Client: A tryptophan stands out on the helical face of my target, a beta-xylosidase from Actinomycetes, possibly just one domain of it.

The target sequence is: MDRRARLWLEMSRSYHQKKDSLAALQTLQRATDISEESMRCHPLSRGIAGELVARGGRLVERDARSLATRLGLIV

My starting nanobody is: QVQLQESGGGLVQAGGSLRLSCAASGQTFSINIMGWFRQAPGKEREFVALINWKLGDTYYADSVQGRFTISRDNAETTVYLQMNSLKPEDTAVYYCAAYVFSSTNPRGFYEYWGQGTQVTVSS

Backbone model:
């Protein structure tokens, strides 16, 4: 996995753990822009995206669904 | 908006040390992450070190882990990069970066760059 993409994925995980859904989404979008194929294959990125769709709230819902689609999730 | 200004670059012999500074101005309270990237001639810009303001976490590229330390001034929006045990491979233009996440726009991920400061490590 591209080191830059891994960096942003790690940040996204940290924001998600702290329940900052907006920052988790924004950092995961960055990781996906750097290496979409890596993020599509990674359980952590897919897990975060799924949780953002399900529990991220109305502010992030539309963009979380778009991201989940990029990652190959059925939402 | 955020403006970034690097300083502290220069010429140093291998094994030496340098300390880079990056001062932020403008809407600095909105900065979520700051740090450093570098670009050697003919290569892509690469990640060096980042610090997360909110979470306190620091991140380093494998190539600099243990030799470089990122830190910040508690009273100002300034980040530092202490570079020890410098190698010729560290020769590059070093760019300060800052990242702002919009609190209202899920696609609001903004990045700001300084003009760069040259670091040259002679063998």
């Amino acid at each position: 996995m591209d080191r830059r993409a891994r960096l942003w994925l790690e940040m996204s995980r940290s924001y998600h753990q702290k329940k900052d859904s907006l920052a988790a989404l924004q950092t995961l979008q960055r990781a996906t822009d750097i290496s979409e194929e890596s993020m599509r294959c990674h359980p952590l990125s897919r897990g975060i995206a799924g949780e953002l769709v399900a529990r991220g709230g109305r502010l992030v819902e539309r963009d979380a669904r778009s991201l989940a689609t990029r990652l190959g999730l059925i939402v | 908006q955020v403006q970034l200004q690097e300083s502290g670059g220069g010429l140093v012999q291998a094994g030496g040390s340098l300390r880079l500074s990056c001062a932020a101005s403008g809407q600095t309270f909105s900065i979520n992450i700051m740090g450093w990237f570098r670009q050697a001639p003919g290569k892509e810009r690469e990640f060096v070190a980042l610090i997360n303001w909110k979470l306190g976490d620091t991140y380093y590229a494998d190539s600099v882990q243990g030799r470089f330390t990122i830190s910040r001034d508690n009273a100002e929006t300034t980040v530092y990069l202490q570079m020890n045990s410098l190698k010729p491979e560290d020769t590059a233009v070093y760019y300060c970066a800052a990242y702002v996440f919009s609190s209202t726009n899920p696609r609001g991920f903004y990045e700001y760059w300084g003009q760069g400061t040259q670091v040259t490590v002679s063998s």

Consultant: The structures and binding effects here are computed, not measured, and would need experimental confirmation. Each round mutates the parent sequence, meaning the best design so far, and is judged against it.

Client: Hypothetically, would N52A with F109R make the nanobody worse or better at binding?

Consultant: Far worse, by prediction, so the parent sequence stays. Binder Asn52 hydrogen-bonds to target Tyr15, and binder Phe109 rests against target Trp8, Gln26 and Arg30. The variant has no reliable placement, but losing that bond and putting a positive charge near Arg30 could both hurt.

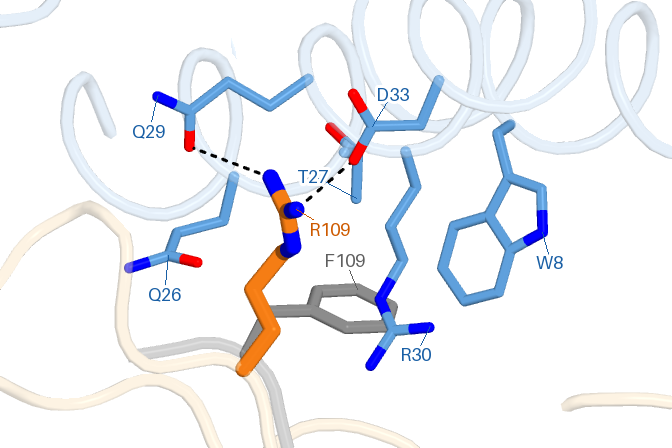
F109R is shown with the old side chain gray, the new one orange, and target Trp8, Gln26, Arg30 and Asp33 blue. Only one of the repeated predictions is pictured each time, with dashes for its possible hydrogen bonds; the text counts only contacts that most of the models share.

Client: Might Y99P with R107S make it a weaker binder?

Consultant: Yes, much weaker in the prediction, and neither is kept. In the parent sequence, Tyr99 contacts target Trp8 and Arg107 forms a salt bridge with target Asp63. No convincing complex emerges, perhaps because proline removes an aromatic ring and constrains the backbone while serine removes the charge.

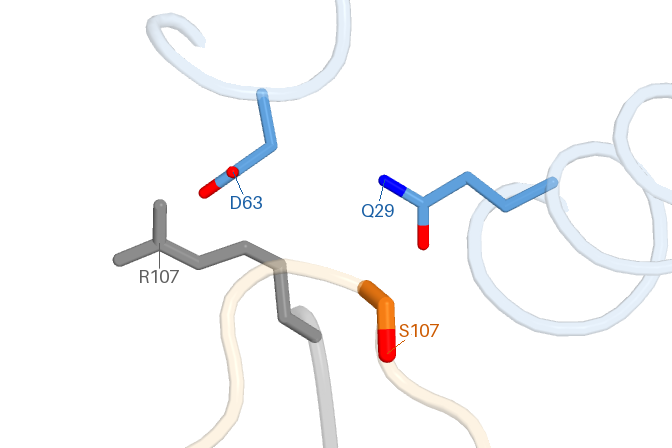
R107S is overlaid on the parent sequence's pose near target Gln29 and Asp63.

Client: Is P106M with F109Y expected to enhance or reduce affinity?

Consultant: It is expected to reduce it sharply, so both are dropped. Binder Met106 adds contact with target Leu25, but binder Tyr109 leaves target Trp8 and Gln26 and hydrogen-bonds to Asp33. The binder's CDR3 loop also loses backbone bonds to Gln26 and its salt bridge to Asp63, which may outweigh the gains.

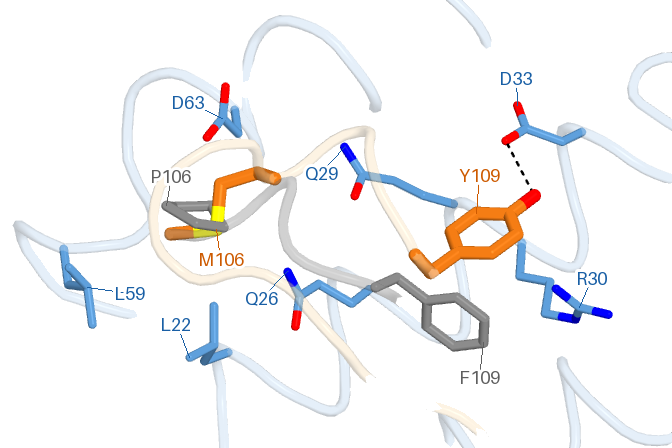
P106M and F109Y appear with target Leu22, Gln26, Arg30, Asp33 and Asp63.

Client: What happens to binding with N52L and F109L?

Consultant: Predicted binding improves, and this becomes the parent sequence. Binder Leu52 trades the hydrogen bond to target Tyr15 for nonpolar contact with both Met11 and Tyr15, while binder Leu109 keeps only target Arg30. Binder Tyr59 also gains a hydrogen bond to target Ser14. Better packing around Met11 may explain the gain, though neither mutation is tested alone.

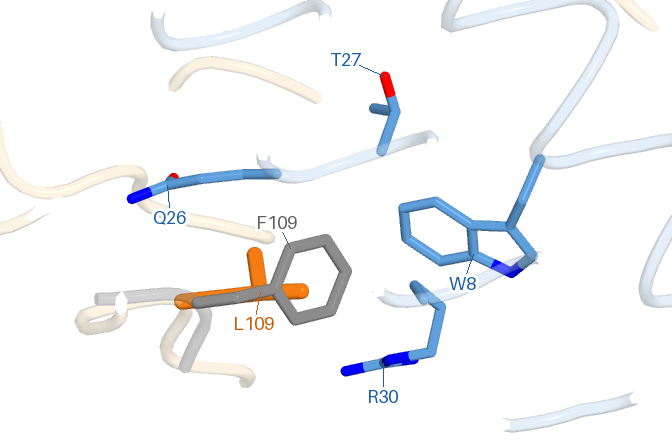
F109L appears with target Trp8, Gln26, Thr27 and Arg30.

Client: Would Y99P with L109F make binding worse or better?

Consultant: Far worse, as modelled, so neither carries forward. Binder Tyr99 and Leu109 meet target Trp8 and Arg30 respectively, whereas the variant cannot be placed with confidence. The starting design accommodates Phe109, and both proline variants fare badly, so suspicion falls on Pro99.

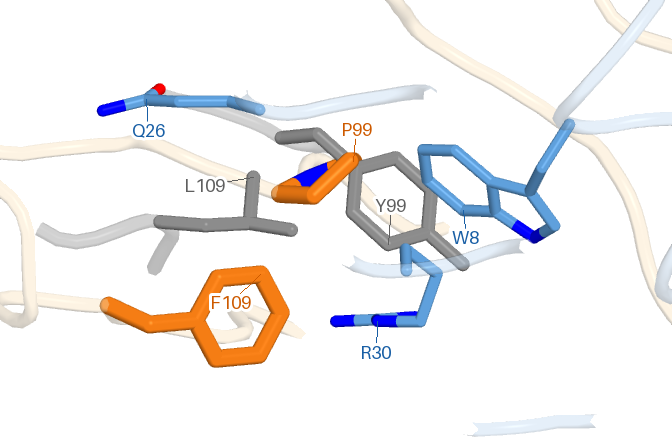
L109F and Y99P are overlaid on the parent sequence's pose beside target Trp8, Gln26 and Arg30.

Client: I wonder whether I33K with F101D weakens binding.

Consultant: Yes, predicted binding is much weaker, and the parent sequence stands. Binder Ile33 covers target Trp8 and Met11, and binder Phe101 nestles among target Tyr15, Ala23, Gln26 and Thr27. The new contacts are uncertain, but burying charges on this largely nonpolar surface is probably costly.

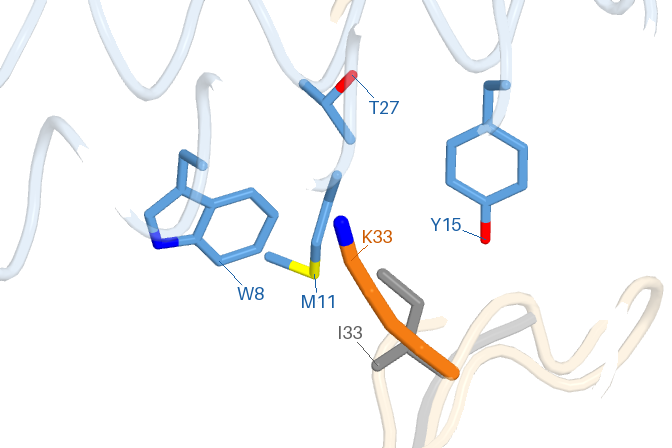
I33K is overlaid on the parent sequence's pose near target Trp8, Met11 and Tyr15.

Client: Should L50F with L55R enhance affinity or reduce it?

Consultant: A large reduction is expected, so both are discarded. Binder Phe50 reaches the same target residues as leucine, Leu7 and Met11. Binder Arg55 hydrogen-bonds to target Ser14, but brings a positive charge beside target Lys18, where leucine is neutral. Repulsion is plausible, as is crowding by the larger ring.

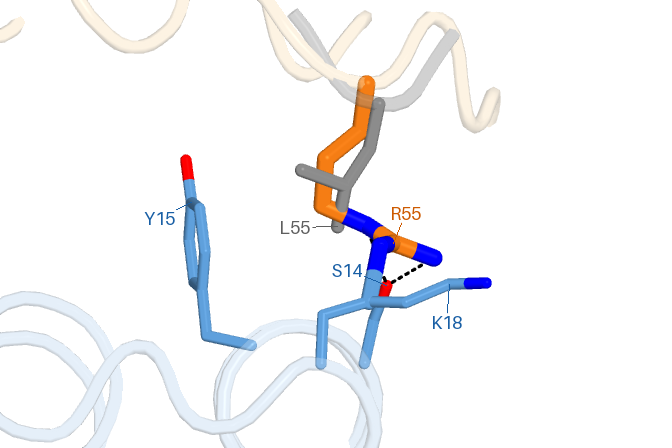
L55R appears with target Ser14, Tyr15 and Lys18.

Client: What happens when the binder carries N105S and G108S?

Consultant: Binding is predicted to improve, and both serines join the parent sequence. Binder residue 105 goes from grazing target Gln26 to grazing Asp63, and binder residue 108 only brushes Gln26 either way. These contacts do not explain the gain.

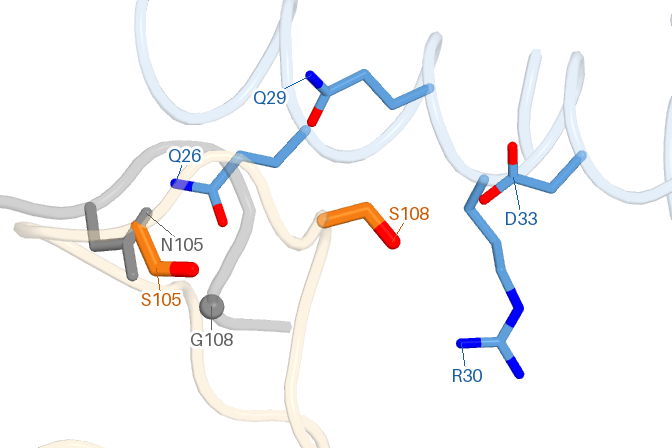
G108S and N105S appear near target Gln26, Gln29 and Arg30, with the old binder overlaid on the new pose.

Client: Hypothetically, is binding worse or better with L52M and L55I?

Consultant: Worse, by prediction, so both leucines stay. Binder Met52 adds target Ser14 to its neighbours, but binder Ile55 loses target Ser14 and Tyr15, keeping only Lys18. Isoleucine branches closer to the backbone, which may suit this stretch of helix less well.

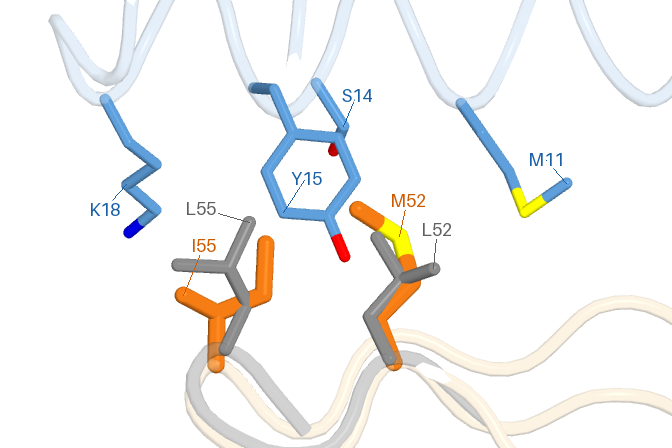
L52M and L55I appear with target Met11, Ser14, Tyr15 and Lys18.

Client: Could you tell me whether L52F with S105T makes a weaker binder?

Consultant: Yes, a far weaker one in the model, and neither is retained. Binder Leu52 fits against target Met11 and Tyr15, while binder Ser105 hardly reaches target Asp63. The variant has no dependable pose. Phenylalanine may be too bulky, although threonine could also disturb CDR3.

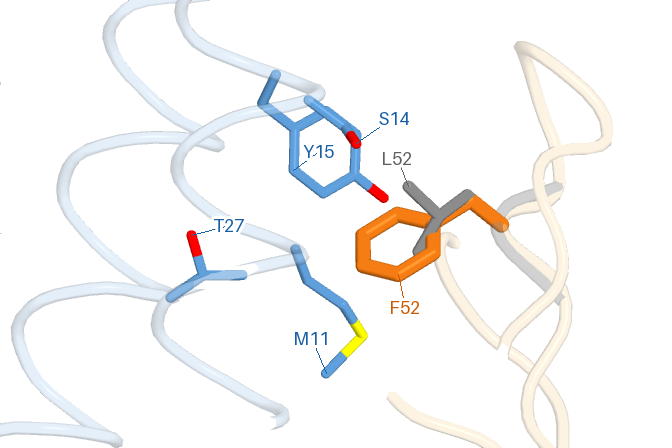
L52F is overlaid on the parent sequence's pose beside target Met11, Ser14 and Tyr15.

Client: Is S103L with L109W likely to be affinity-enhancing or affinity-reducing?

Consultant: It is expected to be reducing, so the parent sequence is unchanged. Binder Leu103 presses against target Leu22, which serine only skims, and binder Trp109 meets target Trp8 and Arg30, as Leu109 does in the current parent sequence. The added bulk brings no benefit, though the contacts leave the decline unexplained.

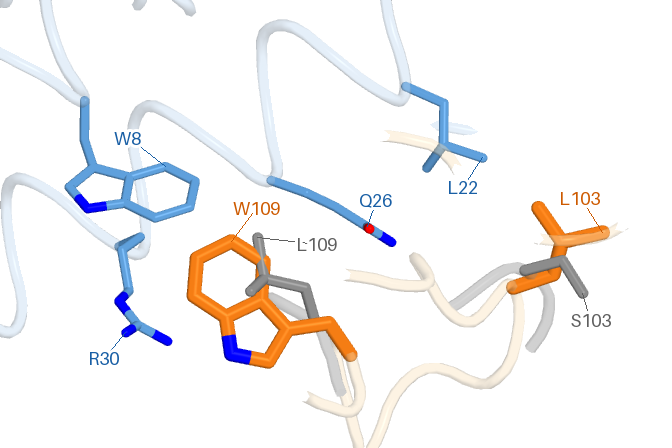
L109W and S103L appear with target Trp8, Leu22, Gln26 and Arg30.

Client: What becomes of binding with L50R and S108R?

Consultant: Predicted binding deteriorates greatly, and both are dropped. Binder Leu50 lies on target Leu7 and Met11, while binder Ser108 grazes target Gln26. The variant finds no trustworthy placement. Arginine seems a poor match for that greasy pair, but either mutation could contribute.

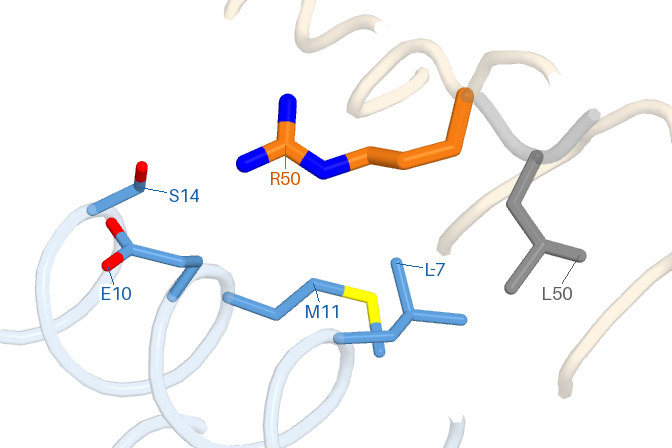
L50R appears with target Leu7, Glu10, Met11 and Ser14.

Client: Would N32Y with L50S be worse or better?

Consultant: Far worse, as computed, so neither is adopted. Binder Asn32 scarcely meets target Tyr15, and binder Leu50 covers target Leu7 and Met11. Without a reliable new pose, I can only infer that serine leaves that patch uncovered or that tyrosine crowds its surroundings.

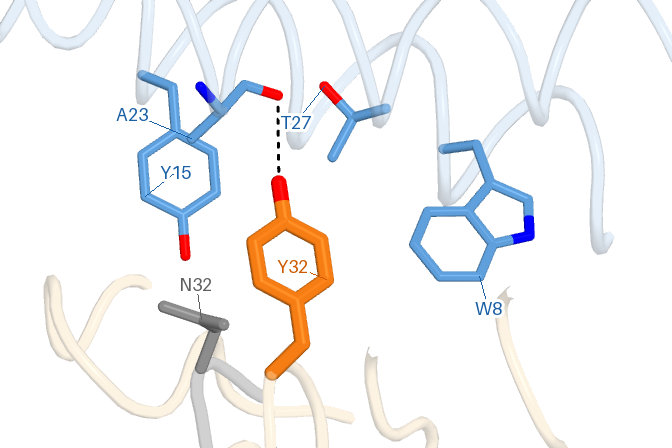
N32Y appears with target Trp8, Tyr15, Ala23 and Thr27.

Client: I wonder whether S103G with L109F weakens binding.

Consultant: It is predicted to strengthen it, in fact, and this becomes the parent sequence. Where binder Ser103 skims target Leu22, Gly103 makes a backbone hydrogen bond to target Gln26. Binder Phe109 keeps leucine's target partners, Trp8 and Arg30. Binder Phe101 and Thr104 gain contact with Leu22 and binder Asn32 bonds to target Tyr15, although binder Glu111 loses its salt bridge to Arg30. Glycine's flexibility may let the loop settle closer, but the credit belongs to the pair.

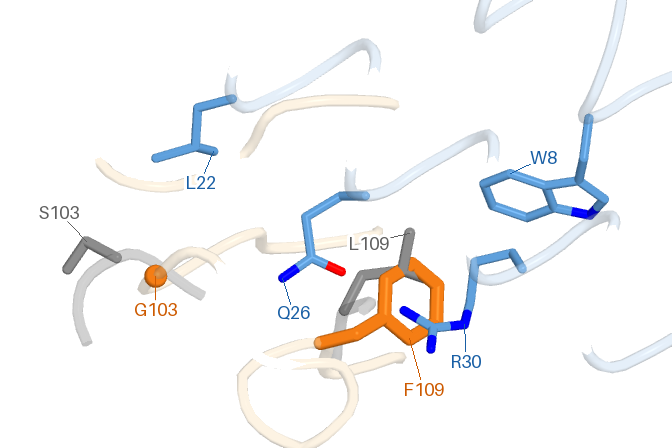
L109F and S103G appear with target Trp8, Leu22, Gln26 and Arg30.

Client: Is G103A with S105P expected to raise or lower affinity?

Consultant: It is expected to lower it greatly, so both are rejected. Binder Gly103 and Ser105 make backbone hydrogen bonds to target Gln26, with Ser105 also bonding to target Asp63. Ala103 merely brushes target Leu22, and Pro105 makes no lasting contact. Both restrict the backbone, and proline lacks an amide hydrogen, so the loop may lose its fit. Salt bridges to target Asp63 and Arg30 return without rescuing it.

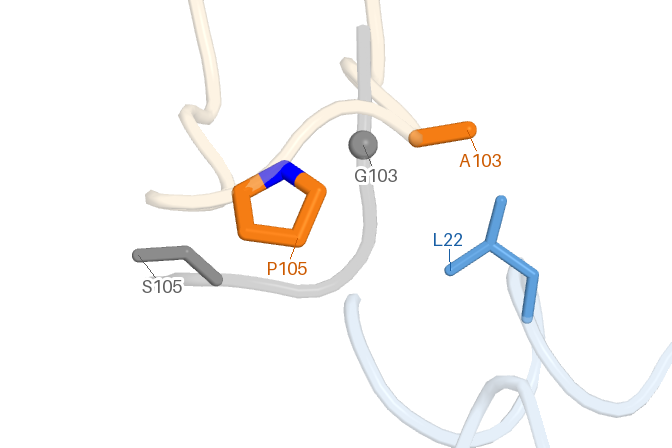
S105P and G103A appear near target Leu22, with the old binder overlaid on the new pose.

Client: What happens to binding with L52V and Y99I?

Consultant: Modelled binding falls steeply, and the parent sequence stays. Binder Leu52 contacts target Met11 and Tyr15, and binder Tyr99 contacts target Trp8. The variant's placement is uncertain, but both replacements are hydrophobic, which suggests that reach and shape matter too.

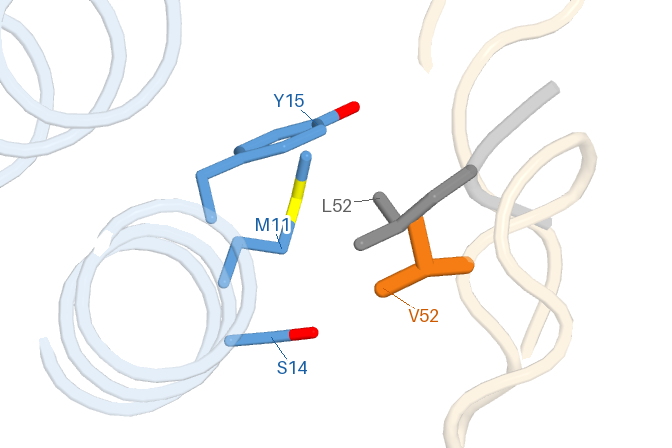
L52V appears with target Met11, Ser14 and Tyr15.

Client: Hypothetically, would I33V with F101I make binding worse or better?

Consultant: Far worse, by prediction, so neither is kept. Binder Val33 holds target Met11 but loses Trp8 and Tyr15, and binder Ile101 loses target Tyr15 and Thr27. The smaller side chains probably underfill the interface, and rearranged CDR3 contacts do not compensate.

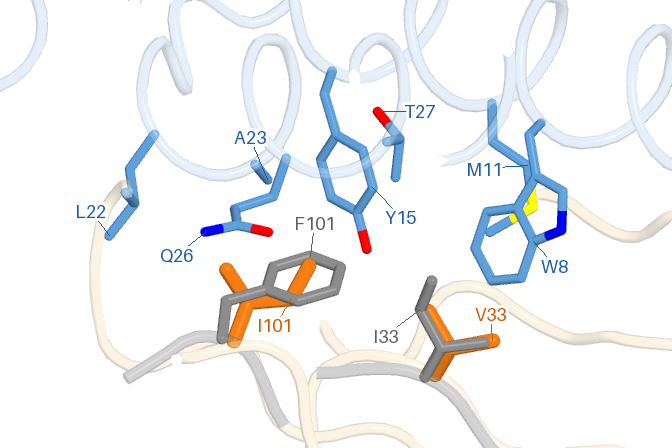
F101I and I33V appear with target Trp8, Met11, Tyr15, Gln26 and Thr27.

Client: Which design is best overall?

Consultant: The best predicted binder is: QVQLQESGGGLVQAGGSLRLSCAASGQTFSINIMGWFRQAPGKEREFVALILWKLGDTYYADSVQGRFTISRDNAETTVYLQMNSLKPEDTAVYYCAAYVFSGTSPRSFYEYWGQGTQVTVSS

It carries N52L, S103G, N105S and G108S, with Phe109 restored. Its modelled interface is confident, and its predicted binding is far better than the starting design's.

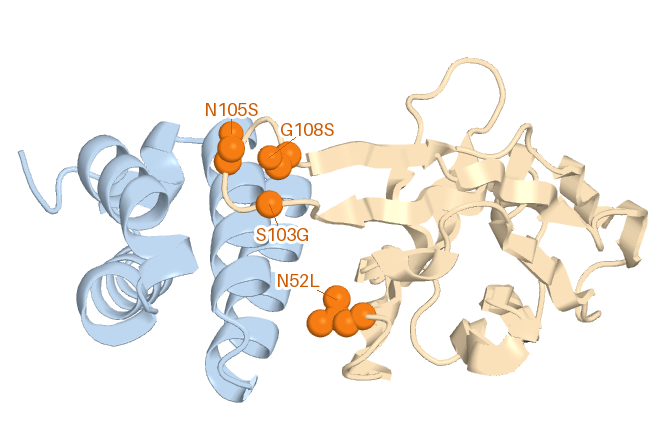
The final complex shows the target in pale blue and the binder in pale orange, with side chains that differ from the start as orange spheres.

Client: So what does this target want from a binder?

Consultant: The predictions favor closely fitted nonpolar side chains over target Leu7, Trp8, Met11 and Tyr15. The binder supplies Ile33, leucines at 50, 52 and 55, and aromatic rings at 47, 59, 99, 101 and 109. They also favor small CDR3 residues, Gly103 and Ser105, making backbone bonds to target Gln26, with binder Thr104 lying against target Leu22, Leu25, Leu59 and Val60.

Because the mutations come in pairs, individual preferences remain inferences. Still, the predictions argue against charges on the nonpolar patch or beside target Lys18, proline at binder positions 99 or 105, and shrinking or enlarging the binder's central side chains. Snug packing and backbone hydrogen bonds appear to count for more here than salt bridges.